# Shaping a minibinder for citrate lyase acyl carrier protein

The target is the citrate lyase acyl carrier protein of an unclassified Desulfovibrio, or possibly one domain of it.

Target sequence: MHLSKIGEAGSAERGDILVTVTPAQEAGIQVELTGKPVILKQFGRQIKELIAETAAKSGVQHALISAKDGGALDCTIKARVRAAIQRAV

Starting binder, 93 residues: MELLASYDMTSADGKDTYKIEIYKDDNKLIAVVNKNGEKSTATGDIALEDPKVTPTIDRFGDPVVLIHGYSEDGKEKKDVEGQVHEGKSRFLN

This is the structural model for those sequences.
Amino acid sequence: MHLSKIGEAGSAERGDILVTVTPAQEAGIQVELTGKPVILKQFGRQIKELIAETAAKSGVQHALISAKDGGALDCTIKARVRAAIQRAV
Amino acid sequence: MELLASYDMTSADGKDTYKIEIYKDDNKLIAVVNKNGEKSTATGDIALEDPKVTPTIDRFGDPVVLIHGYSEDGKEKKDVEGQVHEGKSRFLN
């Protein structure tokens, strides 16, 4: 899959996640995650893994994915990542 | 107007009570949320086939209702995912 532009989906509101997908020249999916410290301390690893896994399953091989988490459920995270990727194509 | 689901839910901390009703009316999904006696209504203008409604609890311990169905885009069915949280609805895709 080729990414040609920056794609963004969602918001940082409570229960949502703002996902920004930026094309990268280097191989791999790099995930930057911000959010409430208590959520990130307990769930941050799982959220980063879910973002990277969702992007890889969508066919992404080269990207920086920045996420600002408002406490989103896994289904919300997956949906926003997919939408941001589609908007980056 | 068809009632798809009705839930009586309490937040995980026990401080808030919710009555959440999800309706389908022609091309609309309508969520009516009563939080501690305060009503709010959210309407989505999308025709959904085979809608499925699932109650759950978010990471903050608050009730969330998940909505999944299918929309037709020409001849192709597409998944539509939505949620109702705190009296607001949003589409996720």
């Amino acid at each position: 899959m080729h990414l040609s532009k920056i794609g963004e989906a969602g918001s940082a509101e409570r229960g949502d996640i703002l996902v920004t997908v930026t094309p990268a020249q280097e191989a791999g999916i790099q995930v930057e995650l911000t959010g409430k410290p208590v959520i990130l301390k307990q769930f941050g690893r799982q959220i980063k893994e879910l973002i990277a896994e969702t992007a890889a399953k969508s066919g992404v091989q080269h990207a920086l994915i920045s996420a600002k988490d408002g406490g989103a459920l896994d289904c919300t995270i997956k949906a926003r990542v997919r939408a941001a990727i589609q908007r980056a194509v | 107007m068809e009632l798809l689901a009705s839930y009586d839910m309490t937040s995980a901390d026990g401080k808030d009570t919710y009555k959440i009703e999800i309706y389908k009316d022609d091309n609309k999904l309508i969520a009516v949320v009563n939080k501690n006696g305060e009503k709010s209504t959210a309407t989505g203008d999308i025709a959904l086939e085979d809608p499925k409604v699932t109650p759950t609890i978010d990471r903050f311990g608050d009730p969330v209702v998940l909505i999944h169905g299918y929309s037709e885009d020409g001849k192709e069915k597409k998944d539509v995912e939505g949620q109702v949280h705190e009296g607001k609805s949003r589409f996720l895709n």

The site includes target loop residues R14 to D16, K36 and G70 to L73. Beside them lie the helical residues I39, F43 and I47 and a helical stretch from D74 onward that includes T76, A79 and R80.

All structures here are computed, so every effect on binding is a prediction rather than a measurement. Each step makes substitutions in the binder and is compared with the working design, the best so far.

## Step 1: F60M

F60M is predicted to strengthen binding greatly. The starting binder has no reliable placement on the target, whereas M60, in a loop, rests against target R14, K36 and G71. A flexible, unbranched side chain may fit here more easily than an aromatic ring. This variant becomes the working design.

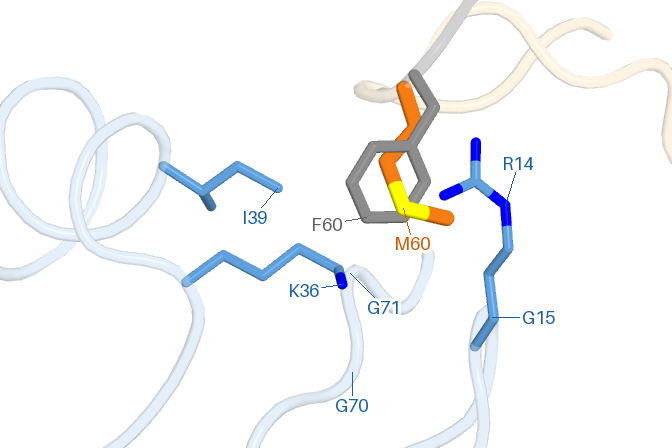
F60M near target R14, K36 and G71, with the old side chain gray, the new one orange and target residues blue. Here and below, any dashes link polar atoms that lie close in one sampled model; a bond that most other predictions lack is treated as absent in the text.

## Step 2: D58L and M60S

Together, D58L and M60S are expected to hurt badly. L58 adds contact with target G15 while still meeting L73, but the short S60 gives up methionine's packing and only grazes target I39. Binder K35 also approaches the like-charged target R14. Either substitution could be responsible, and neither is kept.

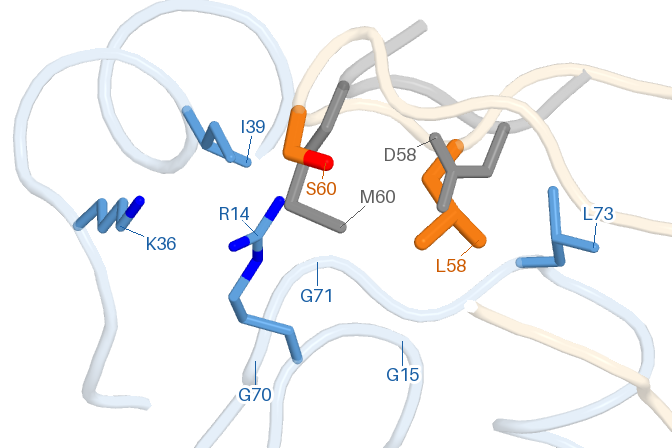
M60S and D58L among target R14, G15, K36, I39 and L73.

## Step 3: T56V, M60N, G82V and S89V

The combination of T56V, M60N, G82V and S89V is predicted to strengthen binding. V56 lies against target L73, which threonine only brushed. N60 still meets target R14, and its amide hydrogen-bonds to K36 and the G70 backbone. V82 and V89 make no lasting target contact. Better nonpolar packing and new hydrogen bonds are both plausible causes, and all four substitutions carry forward.

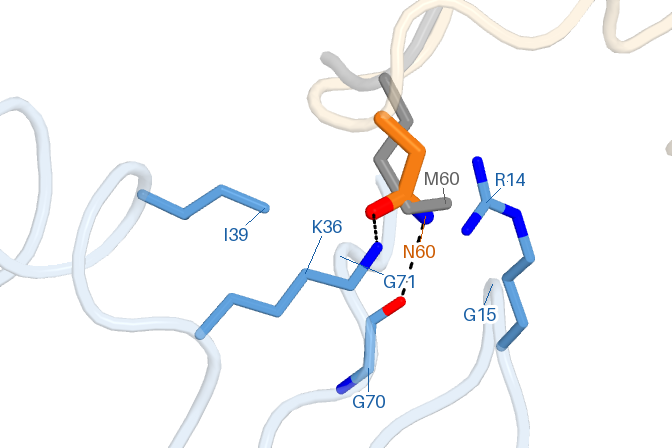
M60N beside target R14, K36 and G70.

## Step 4: G87A

G87A is expected to help, although neither residue at this loop position holds a target contact. Nearby, binder K88 gains a salt bridge with target E13 and binder R90 engages G15 and D16, while binder Q83 and H85 lose contacts. Alanine may act indirectly by restricting the loop. A87 joins the working design.

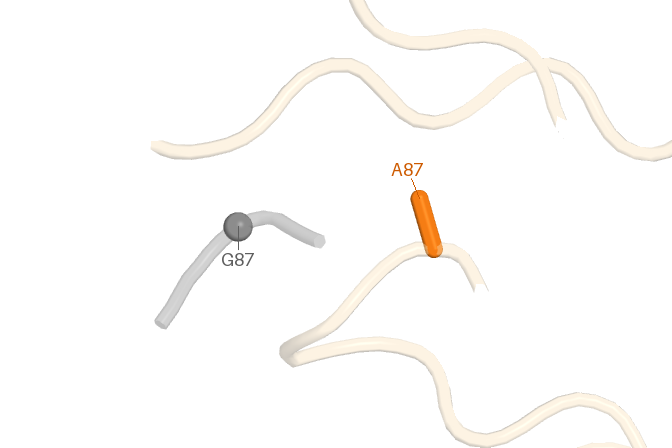
G87A, with the old binder laid onto the new pose and no target residue near enough to draw.

## Step 5: R90K

R90K is predicted to weaken binding. From its strand, arginine forms salt bridges with target E13 and D16 and hydrogen-bonds to the backbone of R14 and G15. Lysine keeps only the D16 bridge. The charge is unchanged, so arginine's broad guanidinium group, which can serve several partners, probably matters. R90 stays.

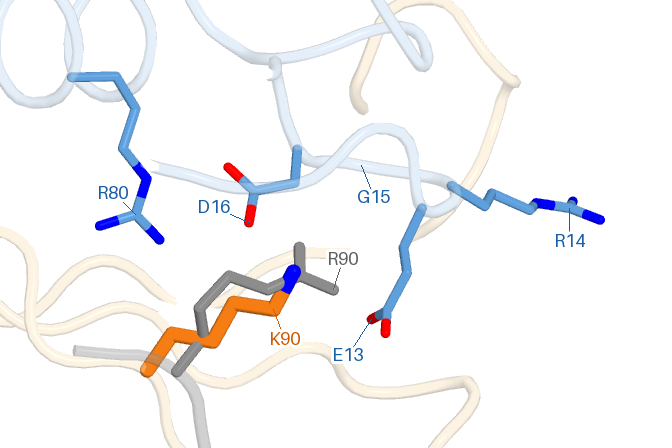
R90K with target E13, R14, G15, D16 and R80.

## Step 6: H85W

Binding is predicted to weaken with H85W. Tryptophan packs against target R14, which histidine only skimmed, but binder N60 and R90 lose their contacts with that residue. Binder N93 also loses its backbone hydrogen bond to target R80. The larger ring may disturb its neighbors, and H85 is retained.

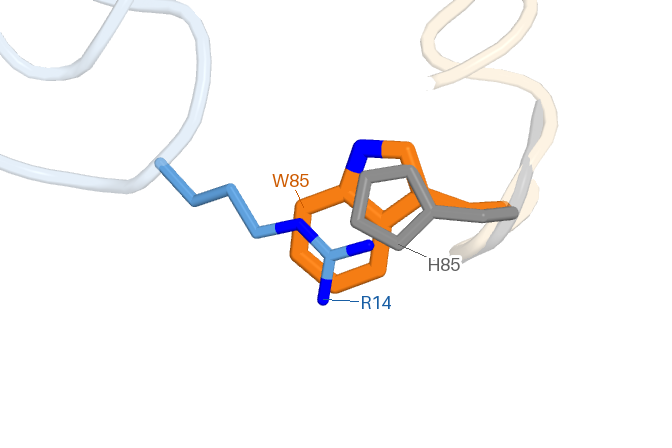
H85W next to target R14.

## Step 7: R59K

R59K is expected to make little difference. Both side chains reach from the binder loop to target I39 and F43, hydrogen-bond to the A72 backbone and pair with D74; only the I47 contact goes. A long chain with a positive tip appears sufficient. With no clear gain, the working design keeps R59.

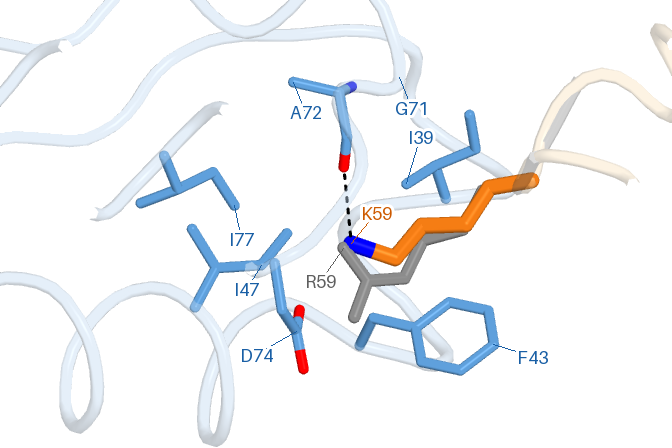
R59K among target I39, F43, I47, A72 and D74.

## Step 8: D62W and V64T

Pairing D62W with V64T is predicted to weaken binding sharply. W62 trades a salt bridge with target R14 for packing, while T64 meets target L73 as valine did. Binder E86 also nears the like-charged target E13. The lost bridge is a likely cause, though untested alone, and both substitutions are dropped.

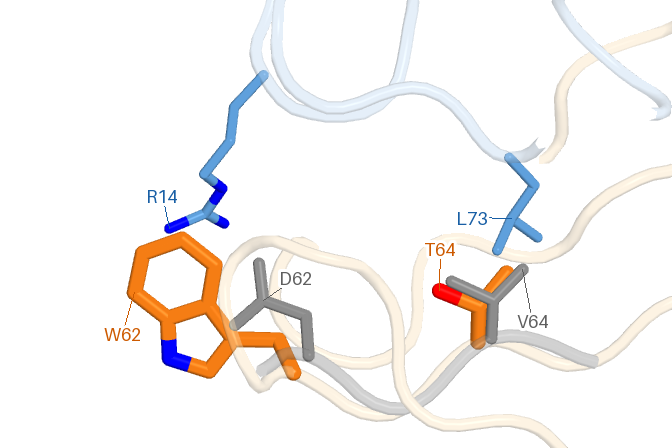
D62W and V64T with target R14 and L73.

## Step 9: L92F

L92F is expected to hurt considerably. Phenylalanine keeps leucine's contact with target T76 and adds D16, but the backbones of binder F91 and N93 both lose their hydrogen bonds to target R80. The ring may push the binder's tail out of position. L92 remains.

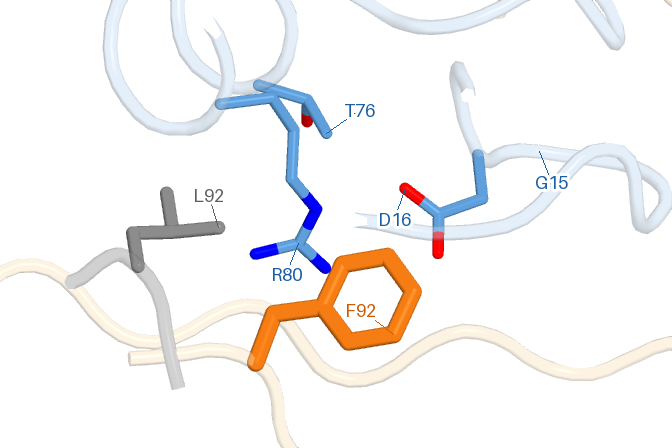
L92F near target D16, T76 and R80, with the old binder laid onto the new pose.

## Step 10: R59E, D62Q, R90L and F91H

A large weakening of binding is predicted for R59E, D62Q, R90L and F91H together. The variant has no dependable pose, so its contacts cannot be read. It removes the charged partners of target D74, R14 and D16 at once, which could explain the result. The set is discarded.

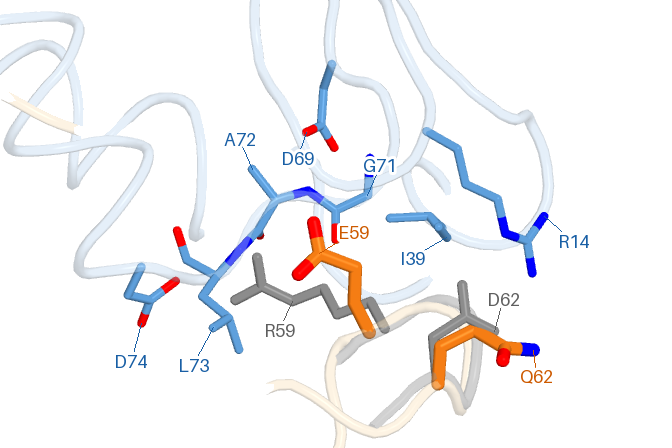
R59E and D62Q near target R14, I39 and D74, with the variant laid onto the earlier design's pose.

## Step 11: N60L, E81T, R90Y and L92M

N60L, E81T, R90Y and L92M are jointly expected to hurt a great deal. L60 packs more widely but cannot hydrogen-bond to target K36 or G70, and T81 loses glutamate's hydrogen bond to target T76. Y90 still bonds to the target R14 backbone but forms no salt bridges, while M92 shifts from target T76 to D16. The combined loss of polar contacts probably outweighs the added packing, and none is adopted.

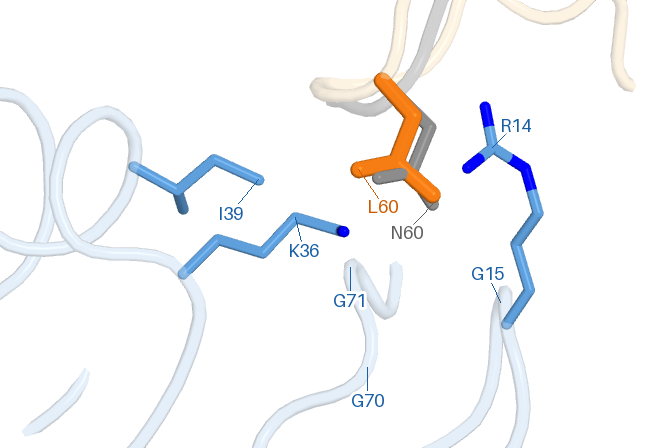
N60L beside target R14, K36, I39 and G71.

## Step 12: D58L and F91K

D58L with F91K is predicted to weaken binding substantially. L58 meets target L73, as aspartate already did. K91 loses the backbone hydrogen bond to target R80, and binder N60 lets go of target R14 and K36. D58L has now appeared in two much poorer variants, but never alone, so its share is uncertain. The working design is unchanged.

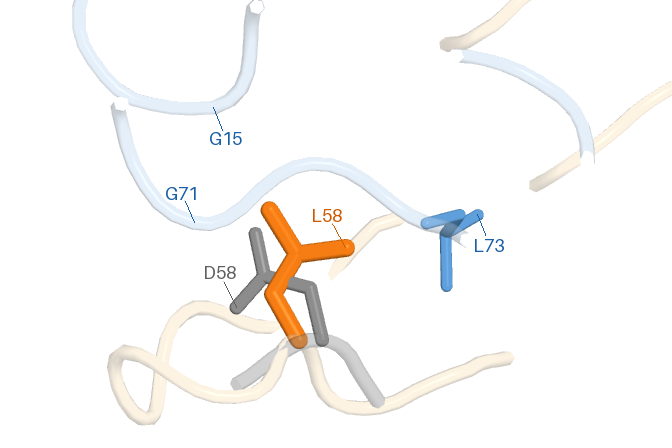
D58L near target G15, G71 and L73.

## Step 13: L66P and S71K

L66P and S71K together are expected to help. Proline has less contact with target L73 and C75 than leucine had, and position 71 makes no steady contact before or after. Elsewhere, binder Q83 replaces E81 in hydrogen-bonding to target T76, binder H85 settles against R14, and both salt bridges to target E13 disappear. These contacts do not clearly explain the gain. Both substitutions enter the working design.

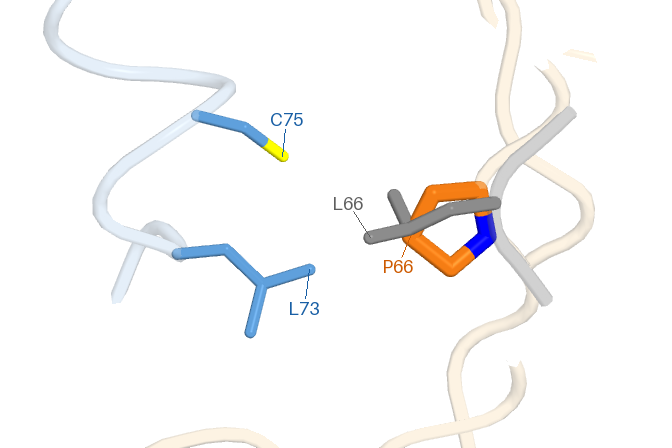
L66P beside target L73 and C75.

## Step 14: R59E, P66G, R90L and F91L

Combining R59E, P66G, R90L and F91L is predicted to weaken binding severely. As in step 10, both interface arginines are gone and no reliable pose emerges. Losing their salt bridges to target D74 and D16 is a reasonable explanation, though the other substitutions may contribute. All four are set aside.

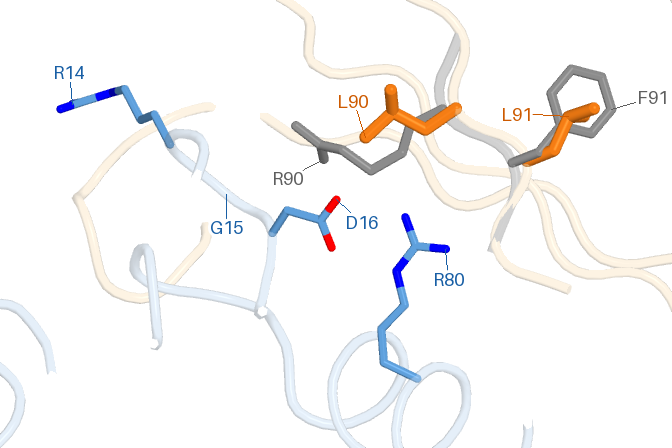
R90L and F91L near target R14, D16 and R80, with the variant laid onto the earlier design's pose.

## Step 15: T10V, T54E, P66L and H85K

The set T10V, T54E, P66L and H85K is expected to hurt. Positions 10 and 54 have no steady target contact, and L66 restores packing on target L73 and C75. K85, however, replaces histidine's packing on target R14 with a nearby positive charge. Repulsion may contribute, but it is not isolated. Nothing carries forward.

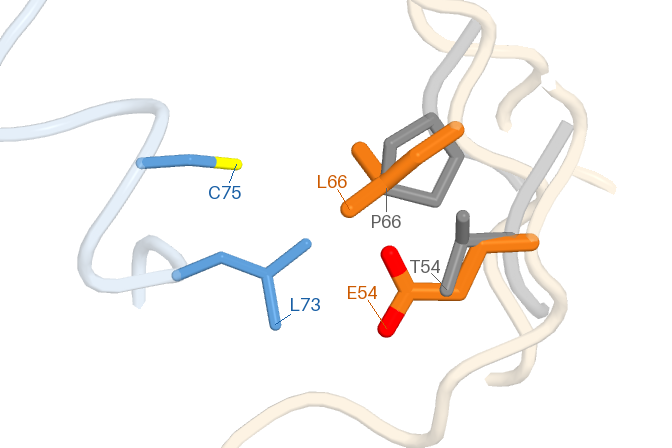
P66L and T54E, with target L73 and C75.

## Step 16: N60E, Q83K, R90A and L92E

Binding is predicted to weaken greatly with N60E, Q83K, R90A and L92E. No trustworthy pose remains. The replaced residues contacted target K36, G70, T76, A79 and the R14 to D16 loop, so much of the interface changes together and no single cause can be assigned. The working design stands.

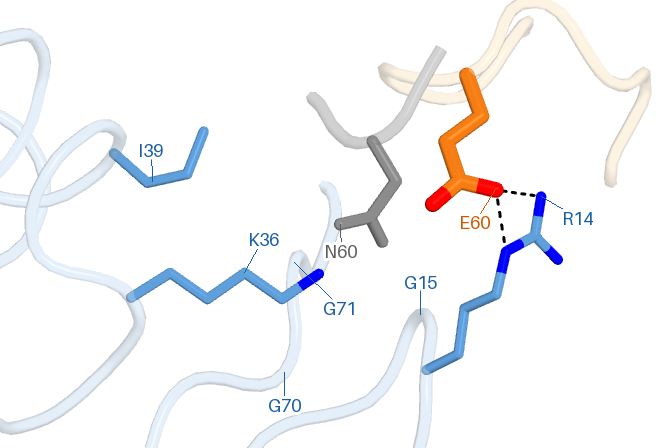
N60E near target R14, K36 and G70.

## Step 17: V64S

V64S is predicted to leave binding about the same. Serine makes only glancing contact with target L73, but binder P66, Q83 and K88 gain contacts with target C75, G15 and E13, respectively, which may compensate. This tolerance points toward D62W as the costlier change in step 8, although the working design differed then. V64 is kept.

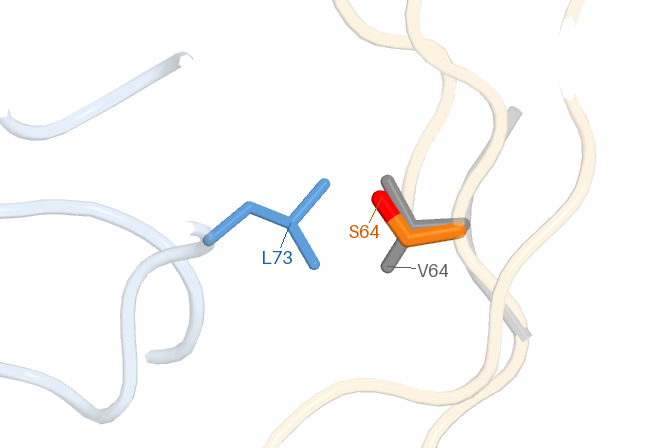
V64S beside target L73.

## The resulting design

The best design overall comes from step 13. It carries T56V, F60N, L66P, S71K, G82V, G87A and S89V relative to the start, has a confidently modeled interface, and is predicted to bind far more strongly.

Final sequence: MELLASYDMTSADGKDTYKIEIYKDDNKLIAVVNKNGEKSTATGDIALEDPKVTPVIDRNGDPVVPIHGYKEDGKEKKDVEVQVHEAKVRFLN

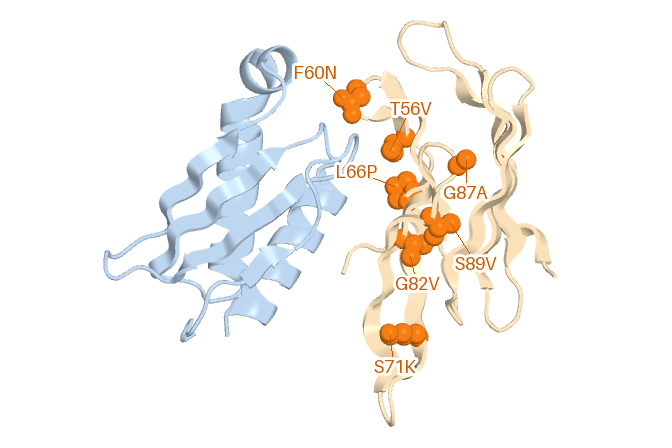
The final complex, with the target pale blue, the binder pale orange and side chains that differ from the start as orange spheres.

## What this target wants from a binder

The predictions favor a long, positive side chain at binder position 59, either arginine or lysine, lying along target I39 and F43 and pairing with D74. At position 90 they favor arginine specifically, which engages target D16 and the neighboring backbone. At position 60, methionine is predicted to do far better than phenylalanine, and the best design uses asparagine to hydrogen-bond with target K36 and G70.

Around target R14, the favored arrangement has an acidic binder D62 and a modestly sized H85. Binder V56, D58 and V64 cover target L73, with position 64 tolerating serine. Binder Q83 hydrogen-bonds to target T76, while L92 rests on T76 and A79, between two residues whose backbones hold target R80. Alanine is favored over glycine at binder position 87 despite making no steady contact.

The predictions argue against large aromatic rings at binder positions 85 and 92 and, less directly, against removing the interface salt bridges to target R14, D16 and D74 or adding positive charge near R14. Extra packing repeatedly fails to pay when hydrogen bonds and charge pairs are lost along with it.